# Side-chain changes in a minibinder against a WXG100 family protein

The target was a WXG100 family type VII secretion target from Actinomycetes.

Target sequence: MSLTGMDIQAVRHLAKMLGTKADEIEAIANSLTHQLGSVEWRGADADRFRSEWNSGHRSQLLNVASALRDTSSVATRNANEQEQAAAH

Starting binder sequence: MEENRKELLKLIFERAKNAPKDVFEAFKNIIKYLPPEIKKEIRKKISKILKELAVIAEEAAKLLGDKELLEEVKEFMKEFKEFFEELEEEEEEE

Predicted structure:
């Protein structure tokens, strides 16, 4: 057995897991935005939340998801290239 | 080659370690304002994602053979655990 072969599959697996977490984080951001838009929630607390959520926190989560996807893509492409090089 | 694989594992580790911190920062200041039912749902979902990201970081650190990286993961998860336990207690007290 080659340690290189196991490492390539491990990298690919971890990259896939990162992508799955990116999807889940984005889903939370969208779900929260939708739920708060559909619930009758008023007052100072609701106004403060909408301001802080819209002004930064939603985007912060989406940026995390984007960063996880970028790493997933880079790692997957590199694993594929290494496997292809080893096969030829 | 081996250096390239270590670079990829380090990239995965750093992303899996930093993402929980960023998610935590996004929620820690706003989660207390959420209506109770939404707060409980979000707490559970976020806690689960942070634990799973920690697993990814641990796996990368193990493949790197770096005990110091493993300890880093355990330390930041301890901080998150304390926060979510306090939030869970508040939910139970009404």

All structures and binding outcomes described here were predicted, with no affinity measurements behind them.

## Trial 1: Asn4→Asp and Glu59→Gln

In the starting binder, Asn4 on helix 1 grazed target Asn78 and Gln82, and Glu59 on helix 2 rested against target Leu14. The variant scored about level with its parent (the best design so far), which was retained. Gln59 kept the Leu14 contact, suggesting that this packing did not require a negative charge.

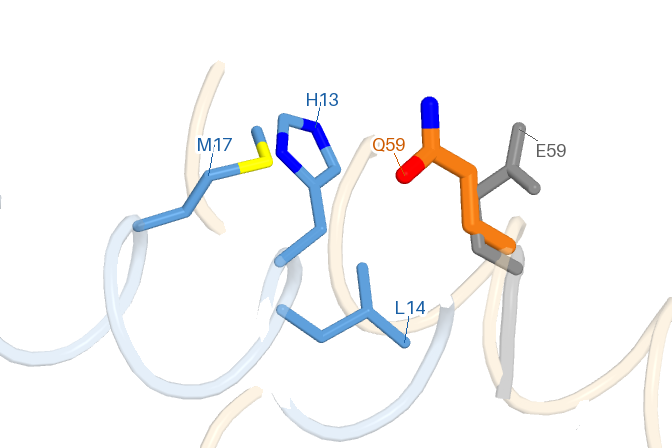
Glu59→Gln beside target His13, Leu14 and Met17, with the old side chain gray, the new one orange and target residues blue. Here and below, any dashes link polar atoms that lie close in one sampled model; only those that persist from model to model count as bonds in the text.

## Trial 2: Leu8→Tyr, Leu9→Trp, Glu52→Trp and Leu63→Trp

On helix 1, Leu8 and Leu9 met target Val11, with Leu8 also reaching Asn78. On helix 2, Glu52 formed a salt bridge with target Lys21, and Leu63 brushed target Ala10 and Leu14. The modelled interface deteriorated sharply, and the changes were dropped. The binder could not be placed reliably, perhaps because the aromatic rings crowded the helices apart.

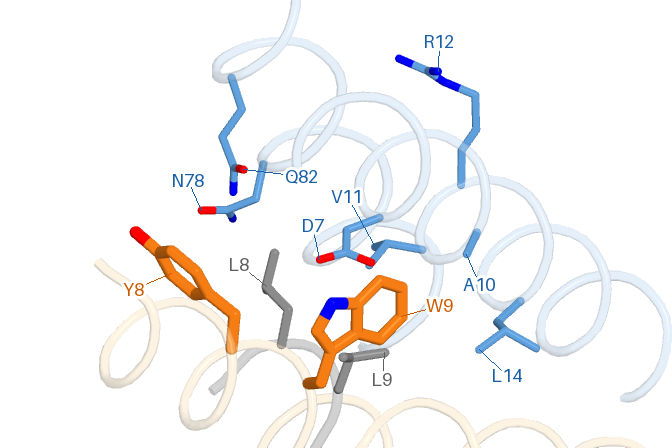
Leu8→Tyr and Leu9→Trp, laid onto the parent's pose, near target Val11 and Asn78.

## Trial 3: Ile12→Val, Leu34→Gln, Ile46→Val and Glu52→Lys

Ile12 on helix 1 sat among target Leu14, Leu18 and Ala75, and Leu34 in the loop met target Phe49. On helix 2, Ile46 touched target Ile28 and Glu52 paired with target Lys21. This variant scored far below the parent. Its pose was uncertain, but reduced hydrophobic packing and a positive charge facing Lys21 were both plausible costs.

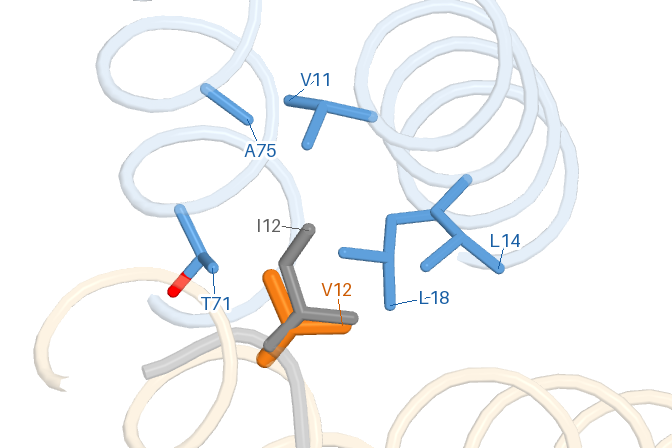
Ile12→Val near target Leu14, Leu18 and Ala75.

## Trial 4: Ile12→Phe and Glu25→Met

Both positions lay on helix 1, where Ile12 contacted target Leu14, Leu18 and Ala75 and Glu25 had no consistent partner. The pair was predicted to diminish binding and was discarded. Phe12 additionally reached target Ala15 and Thr71, while Met25 stayed clear of the target. Binder Arg15 lost target Leu68, hinting that the larger ring disturbed neighbouring packing.

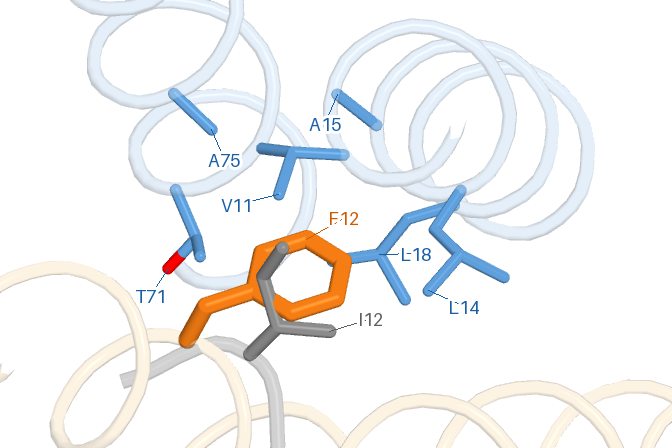
Ile12→Phe among target Leu14, Ala15, Leu18, Thr71 and Ala75.

## Trial 5: Ala19→Val, Ala26→Asp, Ile49→Leu and Leu63→Met

On helix 1, Ala19 touched target Leu68, and Ala26 met target His57 and Gln60. On helix 2, Ile49 spanned target Glu24, Ile25 and Ile28, while Leu63 skimmed target Ala10 and Leu14. Predicted binding was much weaker than the parent's. Val19 met target Val64 instead, Leu49 contacted target Lys21 and Ile25, and binder Ile12, Arg15 and Asp22 all lost packing. Extra bulk at position 19 may have contributed by nudging helix 1.

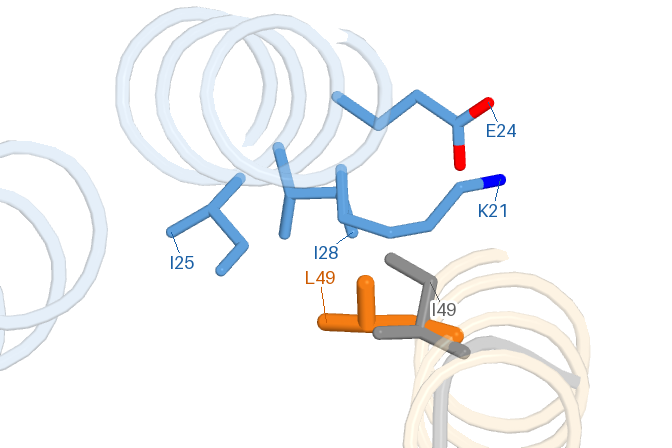
Ile49→Leu beside target Lys21, Glu24, Ile25 and Ile28.

## Trial 6: Leu11→Val, Ala16→Pro, Leu53→Phe and Glu59→Ala

Leu11 on helix 1 contacted target Thr71, and nearby Ala16 grazed target Leu18. On helix 2, Leu53 lay against target Lys21 and Leu68, and Glu59 against target Leu14. The design scored far below the parent and yielded no dependable pose. Proline, which cannot donate a backbone hydrogen bond, may have disrupted helix 1, and Phe53 may have been too bulky.

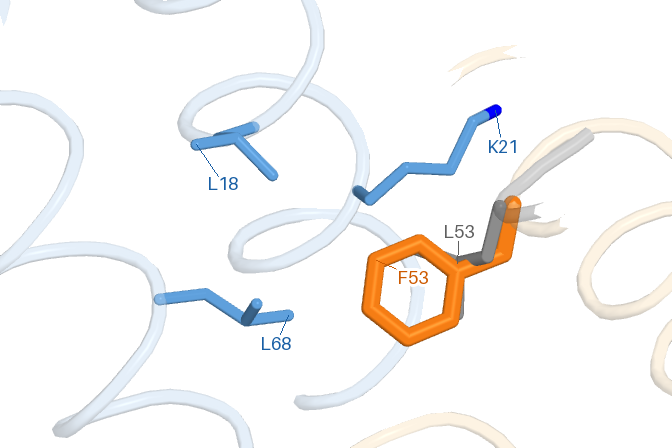
Leu53→Phe near target Leu18, Lys21 and Leu68.

## Trial 7: Arg5→Tyr, Glu25→Leu, Ile30→Ala and Glu41→Arg

Along helix 1, Arg5 formed a salt bridge with target Asp7, Glu25 had no stable contact, and Ile30 nestled among target Phe49, Glu52, Trp53 and His57. Glu41 on helix 2 brushed target Gln35. The modelled interface deteriorated greatly, so the parent stood. Ala30 reached only Phe49, and Tyr5 could not form the salt bridge. These losses probably outweighed a new hydrogen bond from Arg41 to Gln35.

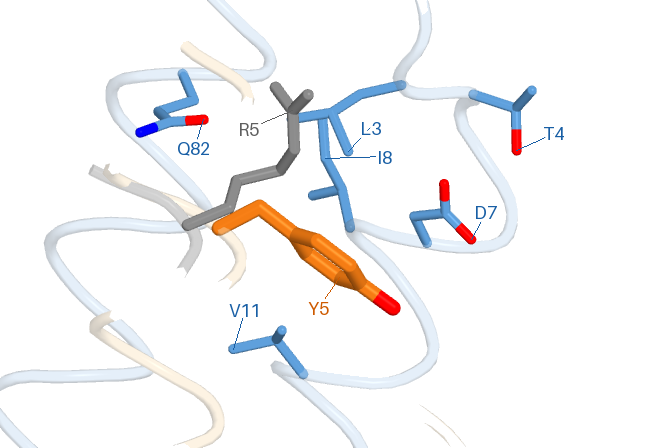
Arg5→Tyr beside target Thr4, Asp7 and Val11.

## Trial 8: Asp22→Ser and Leu53→Lys

Asp22 on helix 1 leaned on target Val64, and Leu53 on helix 2 met target Lys21 and Leu68. The variant was predicted to bind far more weakly than the parent. No reliable placement emerged, although a positive charge next to Lys21 and the nonpolar Leu68 was a likely liability.

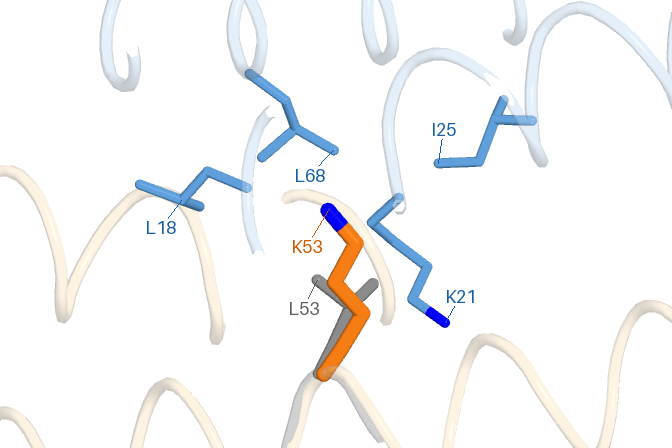
Leu53→Lys near target Leu18, Lys21, Ile25 and Leu68.

## Trial 9: Glu2→Ile and Tyr33→Leu

At opposite ends of helix 1, Glu2 made no lasting contact and Tyr33 lay against target Arg48. The modelled interface improved, and this design became the parent. Leu33 contacted target Asp45, Arg48 and Phe49, Ile2 lightly touched target Val74 and Asn78, and binder Leu34 gained target Trp41. The smaller leucine may have let the loop settle closer, though neither change was tested alone.

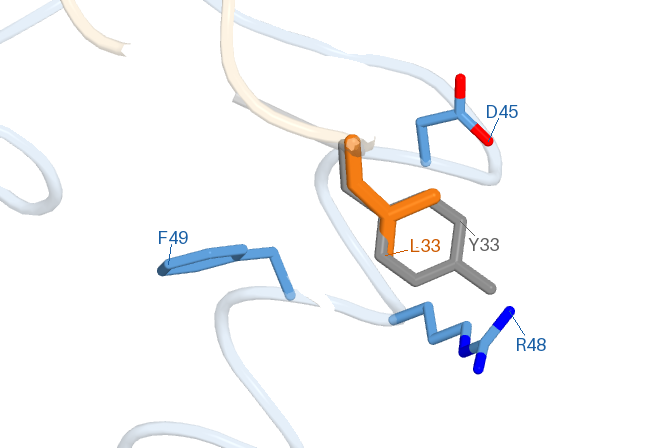
Tyr33→Leu beside target Asp45, Arg48 and Phe49.

## Trial 10: Glu41→Ala and Ile56→His

On helix 2, Glu41 had marginal contact with target Gln35, while Ile56 covered target Met17 and Leu18. Predicted binding diminished steeply, and neither change was kept. Ala41 had no regular partner, His56 retained only Met17, and binder Arg15 and Val23 lost packing. A polar imidazole probably suited this hydrophobic patch less well than isoleucine.

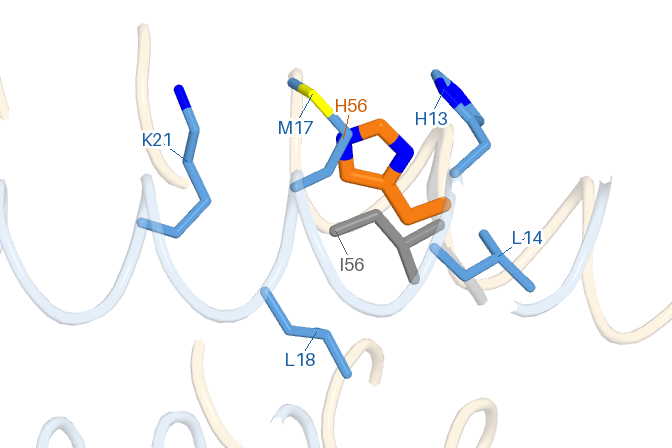
Ile56→His near target Leu14, Met17 and Leu18.

## Trial 11: Arg5→Gln, Ile12→Phe, Leu33→Asp and Glu59→Phe

On helix 1, Arg5 paired with target Asp7, Ile12 met target Leu14, Leu18 and Ala75, and Leu33 met target Asp45, Arg48 and Phe49. Glu59 on helix 2 also touched Leu14. The combination scored far below the parent. The binder shifted, Gln5 turned to target Asn78 and Gln82, Asp33 kept only Phe49, and binder Leu8 lost target Val11 and Ala75. Crowding by Phe12 or repulsion between Asp33 and target Asp45 could have contributed.

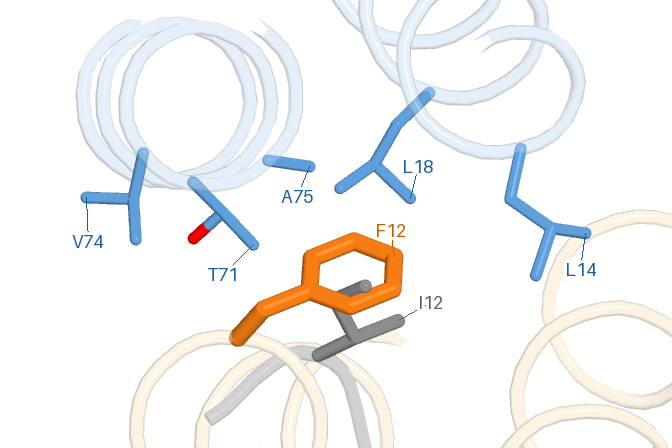
Ile12→Phe among target Leu14, Leu18, Thr71 and Ala75.

## Trial 12: Arg5→Tyr and Ala26→Tyr

Within helix 1, Arg5 formed the salt bridge to target Asp7, while Ala26 touched target Gln60 and made a backbone hydrogen bond to target His57. Predicted binding was essentially unchanged, and the parent remained. Tyr5 hydrogen-bonded to Asp7, and Tyr26 lay across target His57, Gln60 and Leu61. Either both changes were tolerated or their effects cancelled.

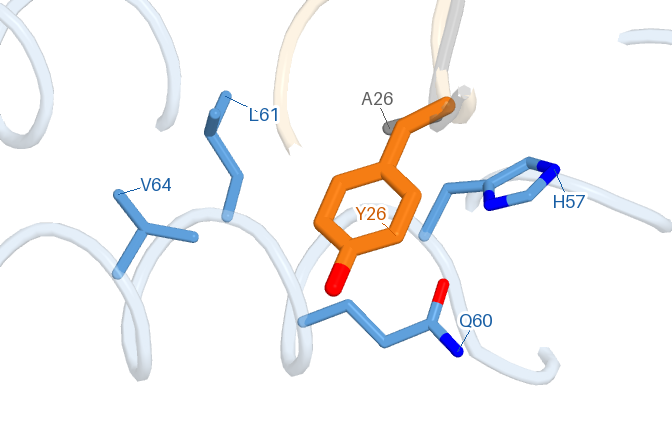
Ala26→Tyr beside target His57, Gln60, Leu61 and Val64.

## Trial 13: Ile2→Tyr, Ile30→His, Ile42→Phe and Glu59→Phe

On helix 1, Ile2 skimmed target Val74 and Asn78, and Ile30 contacted target Phe49, Glu52 and His57. On helix 2, Ile42 and Glu59 met target Leu32 and Leu14, respectively. The modelled interface deteriorated severely relative to the parent. Both phenylalanines broadened their contacts, and His30 hydrogen-bonded to target Glu52 but lost His57. Binder Leu8, Arg15 and Asp22 also lost packing, suggesting that local gains came at the expense of overall fit.

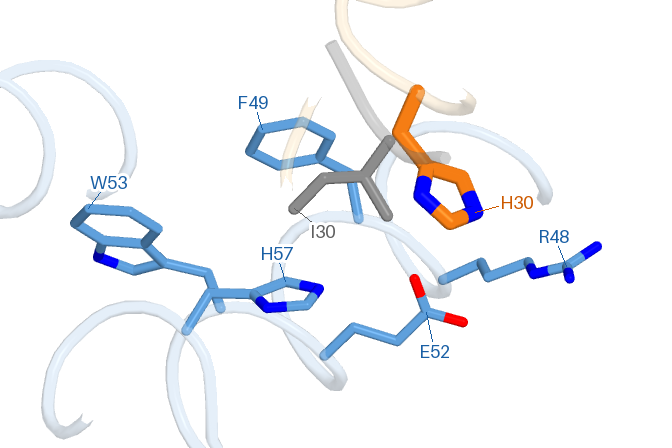
Ile30→His among target Phe49, Glu52, Trp53 and His57.

## Trial 14: Glu52→Asp and Leu63→Trp

On helix 2, Glu52 paired with target Lys21 close to the like-charged target Glu24, and Leu63 touched target Ala10. The variant scored on a par with the parent and was not adopted. Asp52 preserved the salt bridge, so a shorter acid appeared adequate. Trp63 extended to target Met6 and Asp7, but binder Arg5 lost its salt bridge to Asp7, possibly offsetting any gain.

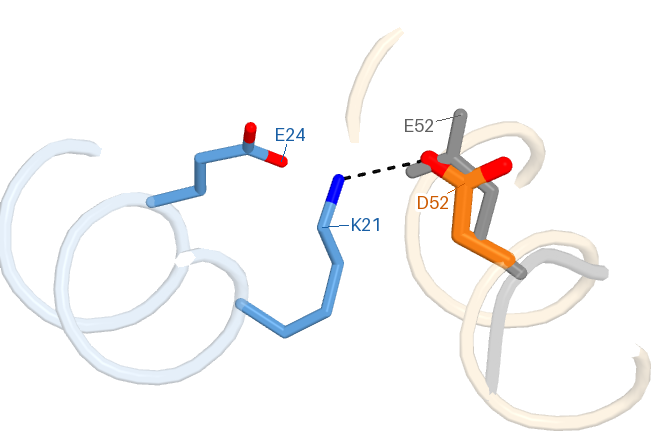
Glu52→Asp beside target Lys21 and Glu24.

## Trial 15: Ile12→Tyr, Asp22→Met, Ala26→Ser and Phe27→Trp

All four positions lay on helix 1. Ile12 faced target Leu14, Leu18 and Ala75; Asp22, target Val64; Ala26, target His57 and Gln60; and Phe27, target Leu32, Trp53 and Leu61. The changes were predicted to diminish binding greatly and were discarded. Trp27 kept the same partners, but Tyr12 moved to target Asp70, Thr71 and Val74, and binder Arg5 switched from target Asp7 to Glu81. Tyrosine apparently did not fit the site that isoleucine had occupied.

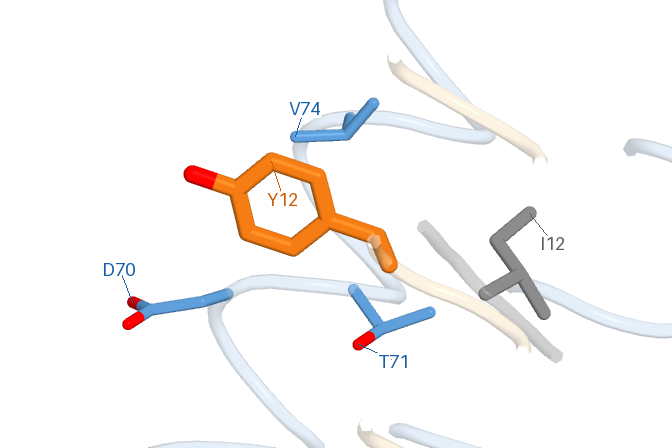
Ile12→Tyr near target Asp70, Thr71 and Val74, with the parent laid onto the new pose.

## Trial 16: Ala26→Leu, Leu33→Gln, Lys45→Ser and Glu59→Gln

On helix 1, Ala26 adjoined target His57 and Gln60, and Leu33 met target Asp45, Arg48 and Phe49. On helix 2, Lys45 touched target Ile28 and Glu59 touched target Leu14. Predicted to bind more tightly, this variant became the parent. Leu26 covered target His57, Gln60 and Leu61, Gln33 kept only Phe49, and Ser45 and Gln59 held their predecessors' contacts. Binder Ile30 gained target Trp53, while binder Ile38 and Glu41 engaged target Gln35. Fuller packing around position 26 may have helped, but no single change could be credited.

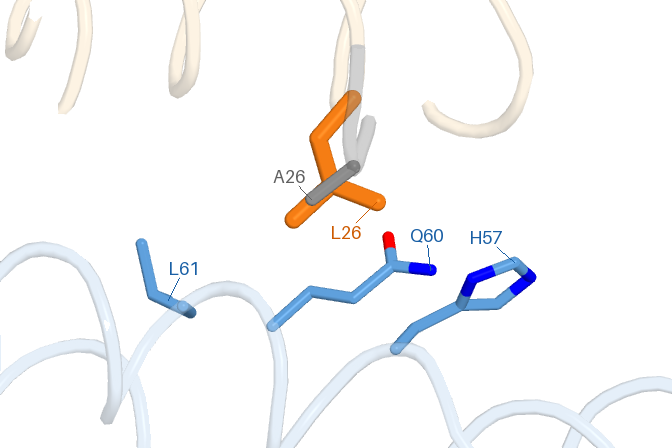
Ala26→Leu against target His57, Gln60 and Leu61.

## Trial 17: Ile46→Thr, Ile49→Met, Leu53→Asp and Gln59→Tyr

Along helix 2, Ile46 met target Ile28; Ile49, target Lys21, Glu24 and Ile25; Leu53, target Lys21 and Leu68; and Gln59, target Leu14. The design scored below the parent. Asp53 formed a salt bridge with Lys21 but gave up Leu68, and Thr46 scarcely reached Ile28, although Met49 now did. The new ion pair seemingly failed to repay the lost hydrophobic packing.

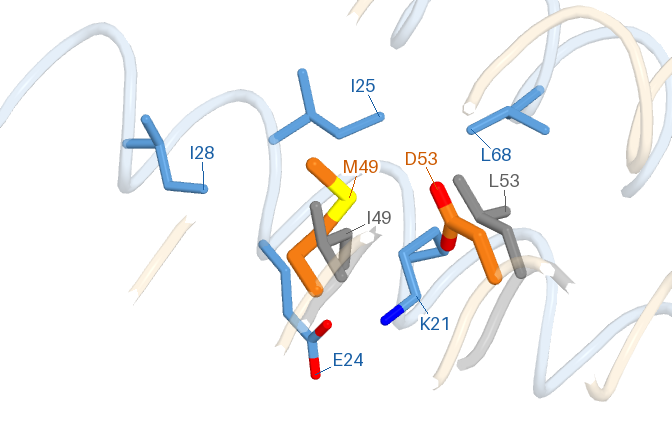
Ile49→Met and Leu53→Asp near target Lys21, Ile25, Ile28 and Leu68.

## Trial 18: Ile38→Val and Glu52→His

On helix 2, Ile38 contacted target Gln35 and Val39, and Glu52 formed the salt bridge with target Lys21. The modelled interface deteriorated markedly, leaving the parent in place. Val38 lost Val39, His52 made a hydrogen bond in place of the salt bridge, and binder Ile12 lost target Leu18. Both the shorter side chain and the missing charge may have mattered.

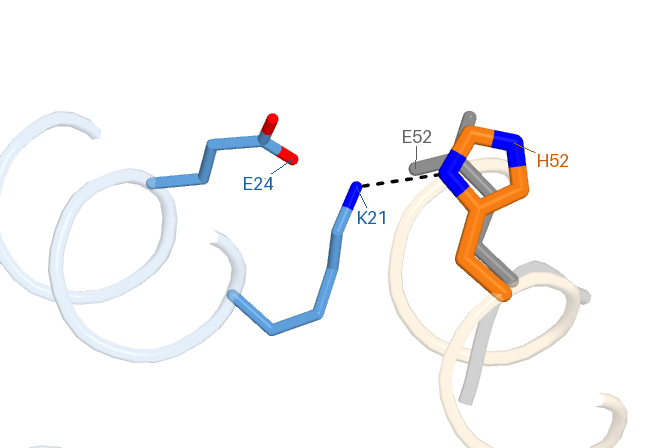
Glu52→His beside target Lys21 and Glu24.

## Final design and the target's preferences

The best design came from trial 16 and scored above the starting binder, with a confidently predicted interface. It carried Glu2→Ile, Ala26→Leu, Tyr33→Gln (by way of leucine), Lys45→Ser and Glu59→Gln.

Final binder sequence: MIENRKELLKLIFERAKNAPKDVFELFKNIIKQLPPEIKKEIRKSISKILKELAVIAEQAAKLLGDKELLEEVKEFMKEFKEFFEELEEEEEEE

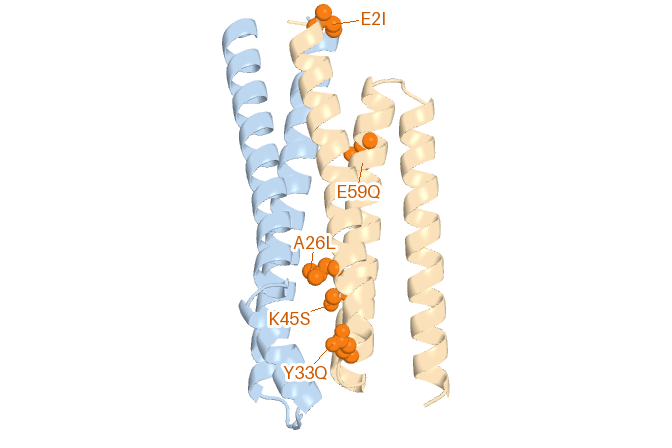
The final complex, with the target pale blue, the binder pale orange and side chains that differ from the start as orange spheres.

The predictions favored a closely fitted hydrophobic face across both binder helices, although every trial combined changes, so preferences at single positions remained inferences. On helix 1, they favored leucines at 8 and 9 against target Val11, Ile12 against target Leu14 and Leu18, and Phe27 and Ile30 around target Trp53. Binder Arg15 added hydrogen bonds to target Ala67 and Thr71. Position 26 had room for leucine or tyrosine.

On helix 2, the predictions favored aliphatic residues at 38, 42, 46, 49, 53 and 56, along the target surface from Val39 to Met17, and an acid at 52 opposite target Lys21. Binder positions 5, 33, 45, 59 and 63 appeared more permissive.

Designs fared worse in the predictions when they carried an aromatic residue or valine at 12, alanine or histidine at 30, a charge or ring at 53, histidine at 56, no acid at 52, or proline within helix 1. Added contacts did not reliably help when the existing hydrophobic packing was disturbed.